Target, ethanolamine kinase from Neognathae (possibly a single domain): LTVSPEELETLYVQVNKFSLASHFLWACWGLIQDKYSTIDFNFLRYAKLRFKQYFKMKPVVTALQIPK

Starting antibody Fv: VH: QVQLPESGPRLVKPSETLSLTCSVSGESISSAGYEWTWIRQHPGKGLEWIGNILLGISESYSPSLKTRLTISIDTSKNQFYLRLNSATAADTAVYYCARDIFFFFEEYDDDDDDIVWGQGTTVTVSS VL: DIVMTQSPLSLPVTPGEPASISCRSSQSLLHSDGNSFVDWYLQKPGQSPQLLIYLVSNRASGVPDRFSGSGSGTYFTLKISRVEAEDVGVYYCMQDSGKPPTFGQGTKVEIK

Structure prediction before any mutation:
Amino acid sequence: LTVSPEELETLYVQVNKFSLASHFLWACWGLIQDKYSTIDFNFLRYAKLRFKQYFKMKPVVTALQIPK
Amino acid sequence: QVQLPESGPRLVKPSETLSLTCSVSGESISSAGYEWTWIRQHPGKGLEWIGNILLGISESYSPSLKTRLTISIDTSKNQFYLRLNSATAADTAVYYCARDIFFFFEEYDDDDDDIVWGQGTTVTVSS
Amino acid sequence: DIVMTQSPLSLPVTPGEPASISCRSSQSLLHSDGNSFVDWYLQKPGQSPQLLIYLVSNRASGVPDRFSGSGSGTYFTLKISRVEAEDVGVYYCMQDSGKPPTFGQGTKVEIK
């Protein structure tokens, strides 16, 4: 099994971009749970945490480029 | 600079309504992504969370105060309000309004993890 | 309500020496993602409270690195590696894992 440097860089970019999207998804999930869940957990604080991470990482991650 | 001066009567008689205003300057209260919170500090004691508004998304109230408590925002006046009915001596406290950032619609800023507090206003409930 | 119990309630210190404040919750604040929503505030004399530490161990913007936070579950600690005269005031832990958010009773730090 051989993995080229271009394949590693591509995977790195893809993983980071999906990780960024994951923060947004879980933040939105937190907002939904805050409105509807009966669980005694501060889903709003959780959503805030995930939004903070999303916006902190967004400029770094969106600048990543798949090698040509 | 954002400032959050609190105002209202310093003396409230028992059974009357305690009403406070947080006047927001330096930014718009209608800006999306801001949380607005009332917190009070009892004499010689600790802090107590009262209630919170994330405009258009969430309102939360202290369970112990909820039946007497109204919090609201007037975007046209850039003001955040606290109303506590049926005041008792236990409501004597310094009242703070606070603003925190929930969403970042613009680029992330290192100062974004800072909460801004008003200077506080003392309310005494006494005959 | 979740009760946050601070110890000590009064902490006289000598400048240059370390200080440690603990906070214990009446129930576990550990979440499935490993986070606890515990923050620390300082209220300096005559001032409004200010955030020092958020999410157990993260320093807020502008907070010196002599402040550190740690803990998990029911036990959380704020440490000051070398106390300075400007560090006097009342320190509060706060949880907002459960509703409503609740504060510890405060620790007054003052110079001996």

The site is mostly helical. It combines hydrophobic residues such as Leu31, Leu44, Phe51 and Phe55 with the charges of Asp34, Lys35, Arg45, Lys48 and Lys52, and includes a loop from Asp40 to Asn42. Binder residues are marked VH or VL, and unmarked residues are the target's. Numbering is sequential along each chain, with no antibody scheme applied.

All structures and binding outcomes here come from a predictive model, not from measurement. Each candidate is built on and compared with the baseline, the best design up to that point.

The first candidate pairs VH I101S with VL F37L. VH Ile101 in CDR-H3 only grazes Lys48, while VL Phe37 in CDR-L1 rests against Phe41, Arg45 and Tyr46. Predicted affinity falls sharply. The model cannot place this antibody with confidence, so there are no new contacts to read. Leucine may lack the broad face these neighbours need, though the serine could also contribute.

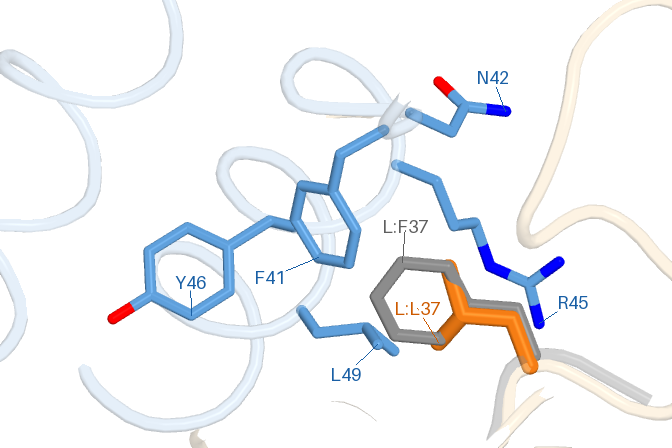
VL F37L beside Phe41, Arg45 and Tyr46, with the old side chain gray, the new one orange and target residues blue. Here and below, any dashes link polar atoms that lie close in one sampled model; a bond that most other predictions lack is treated as absent in the text.

Next come VH L54R, VL S97Y and VL G98P. VH Leu54 in CDR-H2 brushes Leu44. In CDR-L3, VL Ser97 makes a backbone-to-backbone hydrogen bond with Asn42, and VL Gly98 lies at the edge of Asp40. The calculation strongly disfavors the set, and no reliable pose emerges. Proline restricts the backbone and might distort the neighbouring bond, but the two bulky replacements are also suspects.

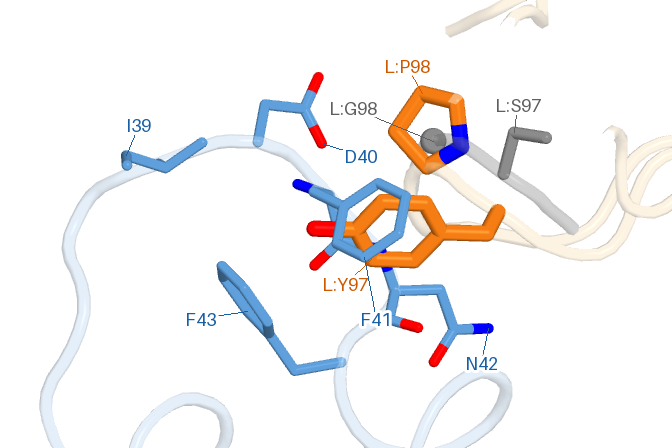
VL S97Y and VL G98P laid onto the earlier design's pose, near Asp40, Phe41 and Asn42.

VH F104M replaces a CDR-H3 ring lying on Phe55, and VL F37Q replaces the ring against Phe41, Arg45 and Tyr46. This candidate ranks far lower, again without a trustworthy pose. Two large losses now share the removal of VL Phe37, which suggests that its aromatic surface matters, although neither isolates it.

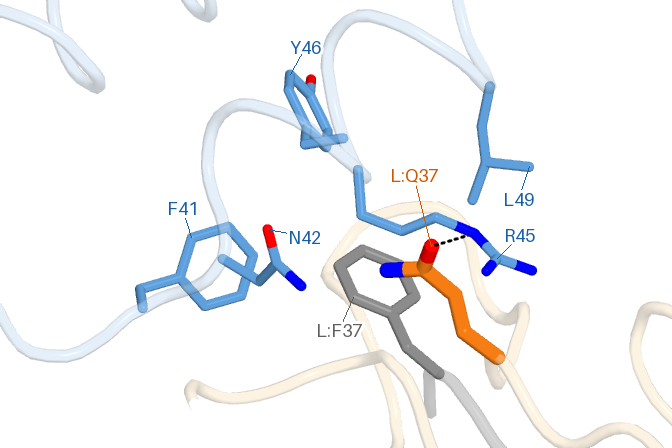
VL F37Q with Phe41, Arg45, Tyr46 and Leu49.

Another candidate combines VH D100V, VH F102L and VL S97T. In CDR-H3, VH Asp100 forms a salt bridge with Lys48, and VH Phe102 spans Leu31, Leu44, Ala47, Lys48 and Phe51. VL Ser97 bonds to the Asn42 backbone. The result is a predicted loss. The threonine keeps that bond and adds contact with Phe41, but the leucine misses Leu31 and Phe51, and the valine barely reaches Lys48. The missing charge pair is a plausible cause, as is the reduced packing.

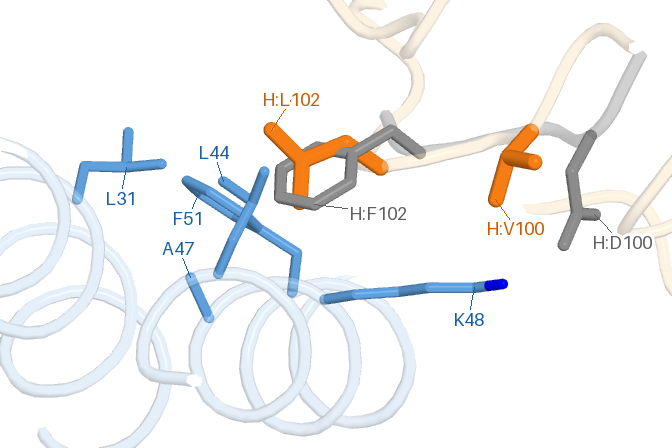
VH F102L and VH D100V near Leu44, Lys48 and Phe51.

VH L54N and VL L55F alter a leucine that skims Leu44 and a CDR-L2 leucine that sits on Leu49. The pair is inferior by the score. Both new residues pack against those same partners, but VH Ser58 leaves Leu44, and VH Phe102 leaves Leu31 and Ala47. A small shift off this hydrophobic patch may explain the result.

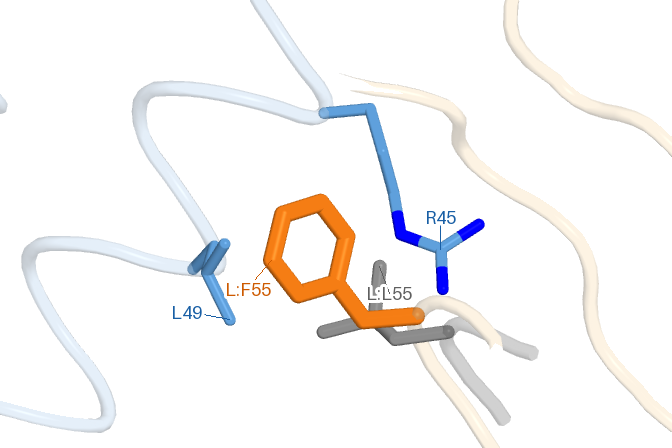
VL L55F beside Arg45 and Leu49.

VH D100E and VH Y108R both fall in CDR-H3, where the aspartate pairs with Lys48 and the tyrosine lies across Lys52, Phe55 and Lys56. Predicted affinity is essentially unchanged. Glutamate preserves the salt bridge, while arginine finds no stable partner. Either acid seems able to serve Lys48, and the tyrosine's packing appears dispensable in this combination.

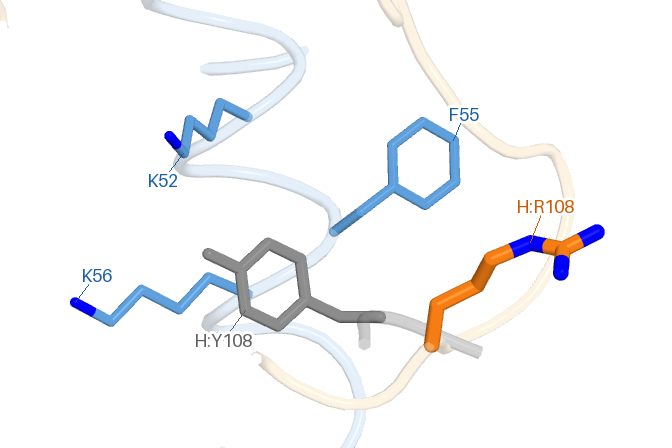
VH Y108R near Lys52, Phe55 and Lys56.

VH I101V and VL D33N change residues that only skirt Lys48 and, from CDR-L1, Tyr46. The candidate ranks level with the baseline, which is still the starting design. Valine remains at the margin of Lys48, and asparagine lightly touches Phe41 and Tyr46. Conservative substitutions at the rim probably have little to disturb.

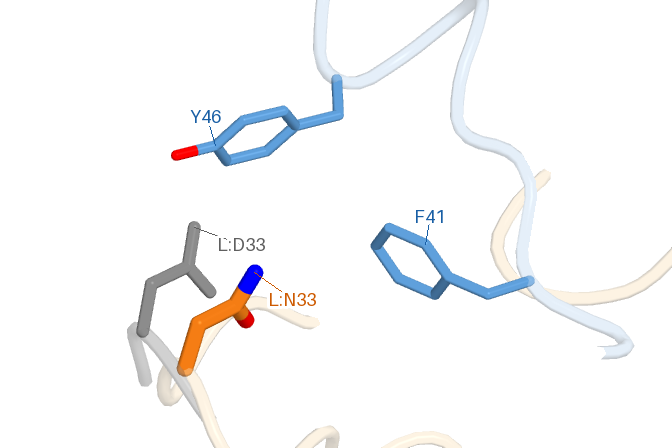
VL D33N beside Phe41 and Tyr46.

VH E35I removes a CDR-H1 glutamate that is salt-bridged to Lys48, and VL G98F adds a side chain where glycine grazes Asp40. The calculation favors the pair, which becomes the baseline. The isoleucine packs on Leu44 and the phenylalanine on Asp40 and Phe41. VL Lys99 now bonds backbone to backbone with Asp40 and leans on Asn42. The added nonpolar contact plausibly outweighs the lost salt bridge, especially with VH Asp100 still available to Lys48.

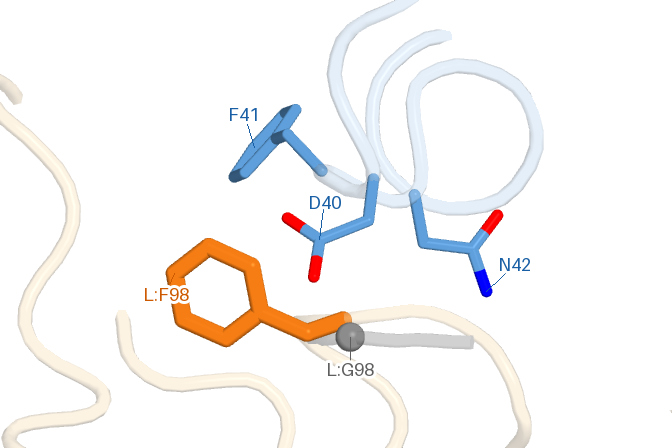
VL G98F at Asp40, Phe41 and Asn42.

VL H31Y and VL F98T follow. The CDR-L1 histidine touches Phe41 and Tyr46, and the phenylalanine covers Asp40 and Phe41. The calculation finds little difference, so the baseline stays. Tyrosine retains only Phe41, threonine retains only Asp40, and VL Asp96 stops packing on Arg45. The contacts do not explain this tolerance, but it cautions against crediting the previous gain to the VL Phe98 ring alone.

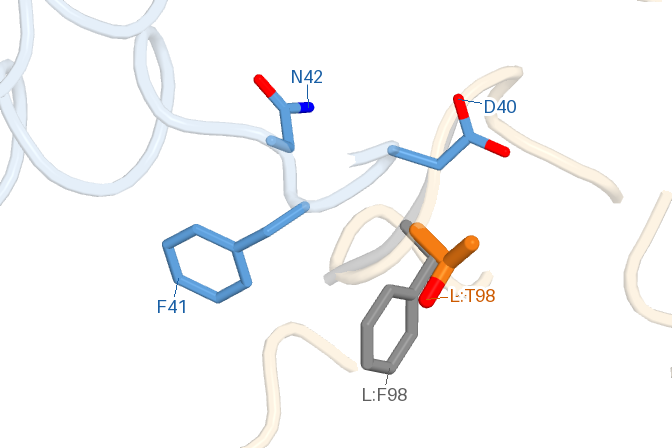
VL F98T at Asp40, Phe41 and Asn42.

The next substitutions are VH S58T, VH F102V and VH F104V. In this baseline, VH Ser58 of CDR-H2 hydrogen-bonds to Asp34 and touches Leu44, VH Phe102 spans the patch from Leu31 to Phe51, and VH Phe104 hardly meets Phe55. Predicted affinity rises, and all three are carried forward.

The threonine keeps the serine's contacts, packs on Asp34 and Lys35, and bonds to the Lys35 backbone. VH Glu59 gains a salt bridge with Lys35. VH Val102 still reaches Leu44, Lys48 and Phe51, while VH Val104 stays marginal. The richer CDR-H2 network is a likely contributor, though the smaller CDR-H3 residues may help it settle.

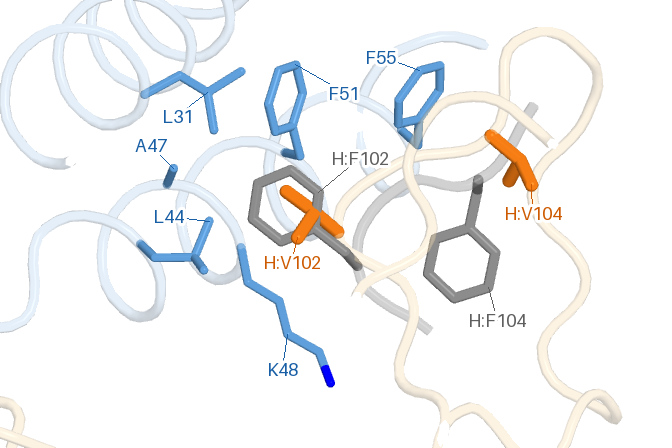
VH F102V and VH F104V with Leu44, Lys48, Phe51 and Phe55.

VH I57P is combined with VL L55F. The CDR-H2 isoleucine rests on Leu31, and the leucine now only brushes Arg45 and Leu49. This candidate ranks lower. The phenylalanine packs on both its neighbours, but proline has no lasting target contact, and VH Thr58 loses its bonds to Asp34 and Lys35. Proline may reshape CDR-H2, although VL L55F has now appeared in two losses and could share the blame.

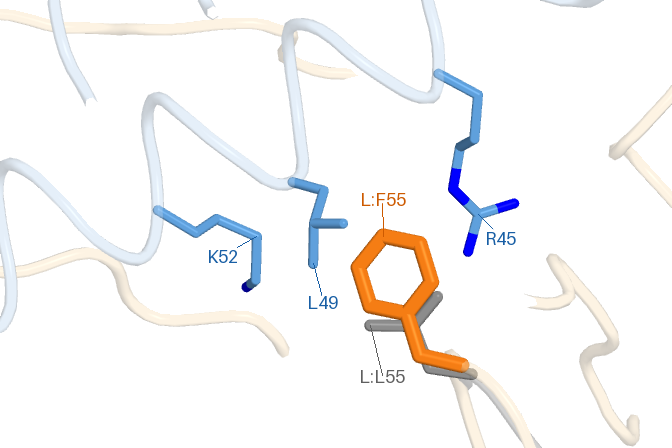
VL L55F near Arg45, Leu49 and Lys52.

VH V102I enlarges the valine on Leu44, Lys48 and Phe51, while VL D39W replaces a CDR-L1 aspartate paired with Arg45. The pair is disfavored by the calculation. Isoleucine keeps the same partners, and tryptophan packs on Arg45 without offering a charge. VH Asp100 picks up a salt bridge to that arginine, but this apparently does not make up for the lost acid or the added bulk.

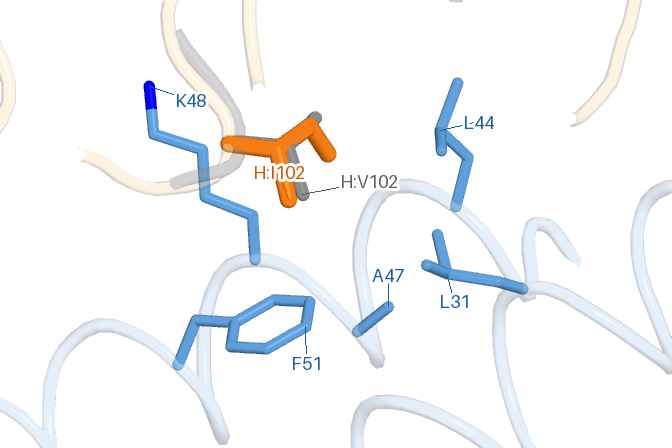
VH V102I among Leu31, Leu44, Lys48 and Phe51.

VH I101L and VH V104N change CDR-H3 residues that make only glancing contact with Lys48 and Phe55, respectively. The candidate is superior by the score and becomes the baseline. Both new side chains remain peripheral, but VH Phe105 now packs on Phe24 and Phe55. The benefit is probably indirect, through a loop shape that presents this ring to the target's aromatic residues.

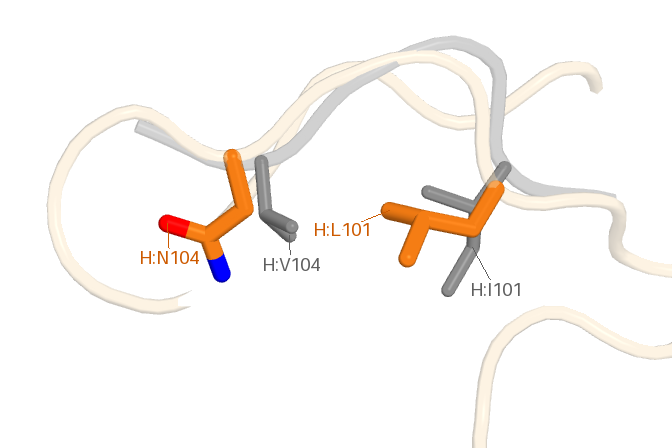
VH V104N and VH I101L, with no target residue close enough to be drawn.

VH T58V, VL D96F and VL F98V are tried together. The threonine bonds to Asp34 and Lys35, the CDR-L3 aspartate bonds to Asn42 and pairs with Arg45, and the phenylalanine covers Asp40 and Phe41. The predicted loss is large, and the pose becomes uncertain. Valine resembles threonine in shape but has no hydroxyl, and phenylalanine cannot stand in for a carboxylate. Stripping polar groups from both chains is a likelier cause than removing the VL Phe98 ring, whose loss is tolerated in an earlier candidate.

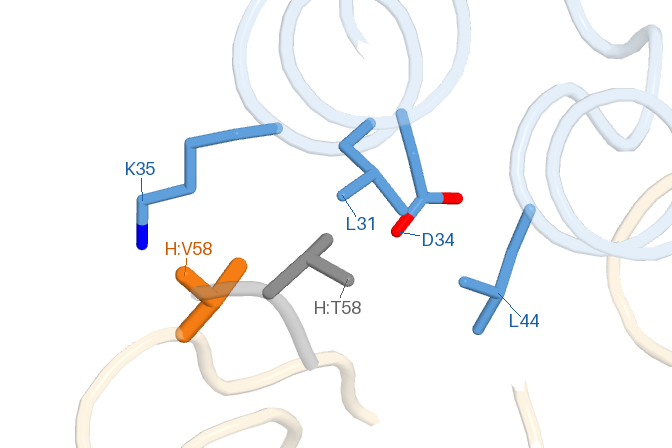
VH T58V beside Leu31, Asp34, Lys35 and Leu44.

VH L54F and VL D96N replace a leucine on the fringe of Leu31 and Leu44 and the aspartate that engages Asn42 and Arg45. Predicted affinity falls. Asparagine keeps the Asn42 bonds and the packing on Arg45 but loses the salt bridge. The phenylalanine packs on both leucines, while VH Ile57 leaves Leu31, and VH Thr58 loses Leu44 and its Lys35 backbone bond. The missing charge, crowding in CDR-H2, or both could be responsible.

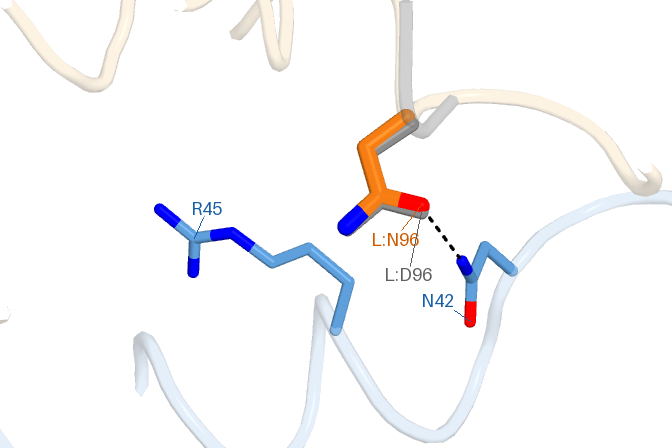
VL D96N with Asn42 and Arg45.

The best design overall carries VH E35I, S58T, I101L, F102V and F104N, together with VL G98F. It ranks far higher than the start, and its interface is predicted with confidence.

Final design: VH: QVQLPESGPRLVKPSETLSLTCSVSGESISSAGYIWTWIRQHPGKGLEWIGNILLGITESYSPSLKTRLTISIDTSKNQFYLRLNSATAADTAVYYCARDLVFNFEEYDDDDDDIVWGQGTTVTVSS VL: DIVMTQSPLSLPVTPGEPASISCRSSQSLLHSDGNSFVDWYLQKPGQSPQLLIYLVSNRASGVPDRFSGSGSGTYFTLKISRVEAEDVGVYYCMQDSFKPPTFGQGTKVEIK

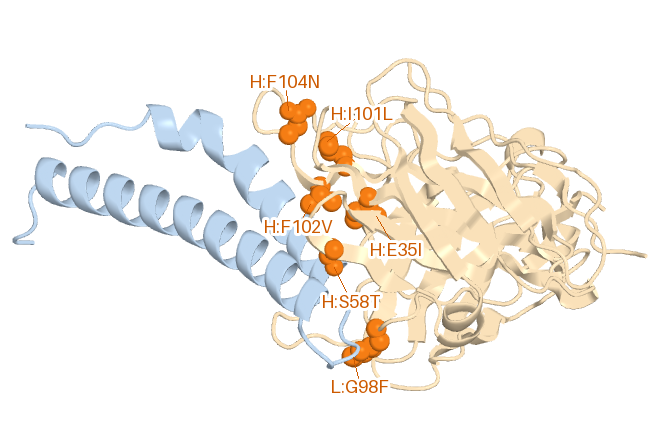
The whole final complex, with the target pale blue, the binder pale orange and side chains that differ from the start as orange spheres.

The predictions favor a binder that meets this target's basic residues with acids: VL Asp39 and VL Asp96 at Arg45, aspartate or glutamate at VH 100 for Lys48, and, in the final model, VH Glu59 at Lys35 and VH Asp113 at Lys52. They also favor a small hydroxyl residue at VH 58 for Asp34, and a CDR-L3 whose backbone bonds to Asp40 and Asn42.

The preferred nonpolar contacts are aliphatic at VH 35 and VH 57 against Leu44 and Leu31, with a compact valine sufficient at VH 102. Aromatic rings suit VL 37 against Phe41 and Tyr46, and VH 103 and VH 105 against the patch of Phe24, Phe51 and Phe55. VL 31, VL 98 and VH 108 appear more forgiving, and VH 104 needs no ring.

Because every candidate changes several residues, the cautions are inferences. The predictions argue against replacing VL Phe37, neutralizing the acids at Arg45 or VH 100, putting proline at VH 57 or VL 98, enlarging VL Leu55, or changing VH Leu54.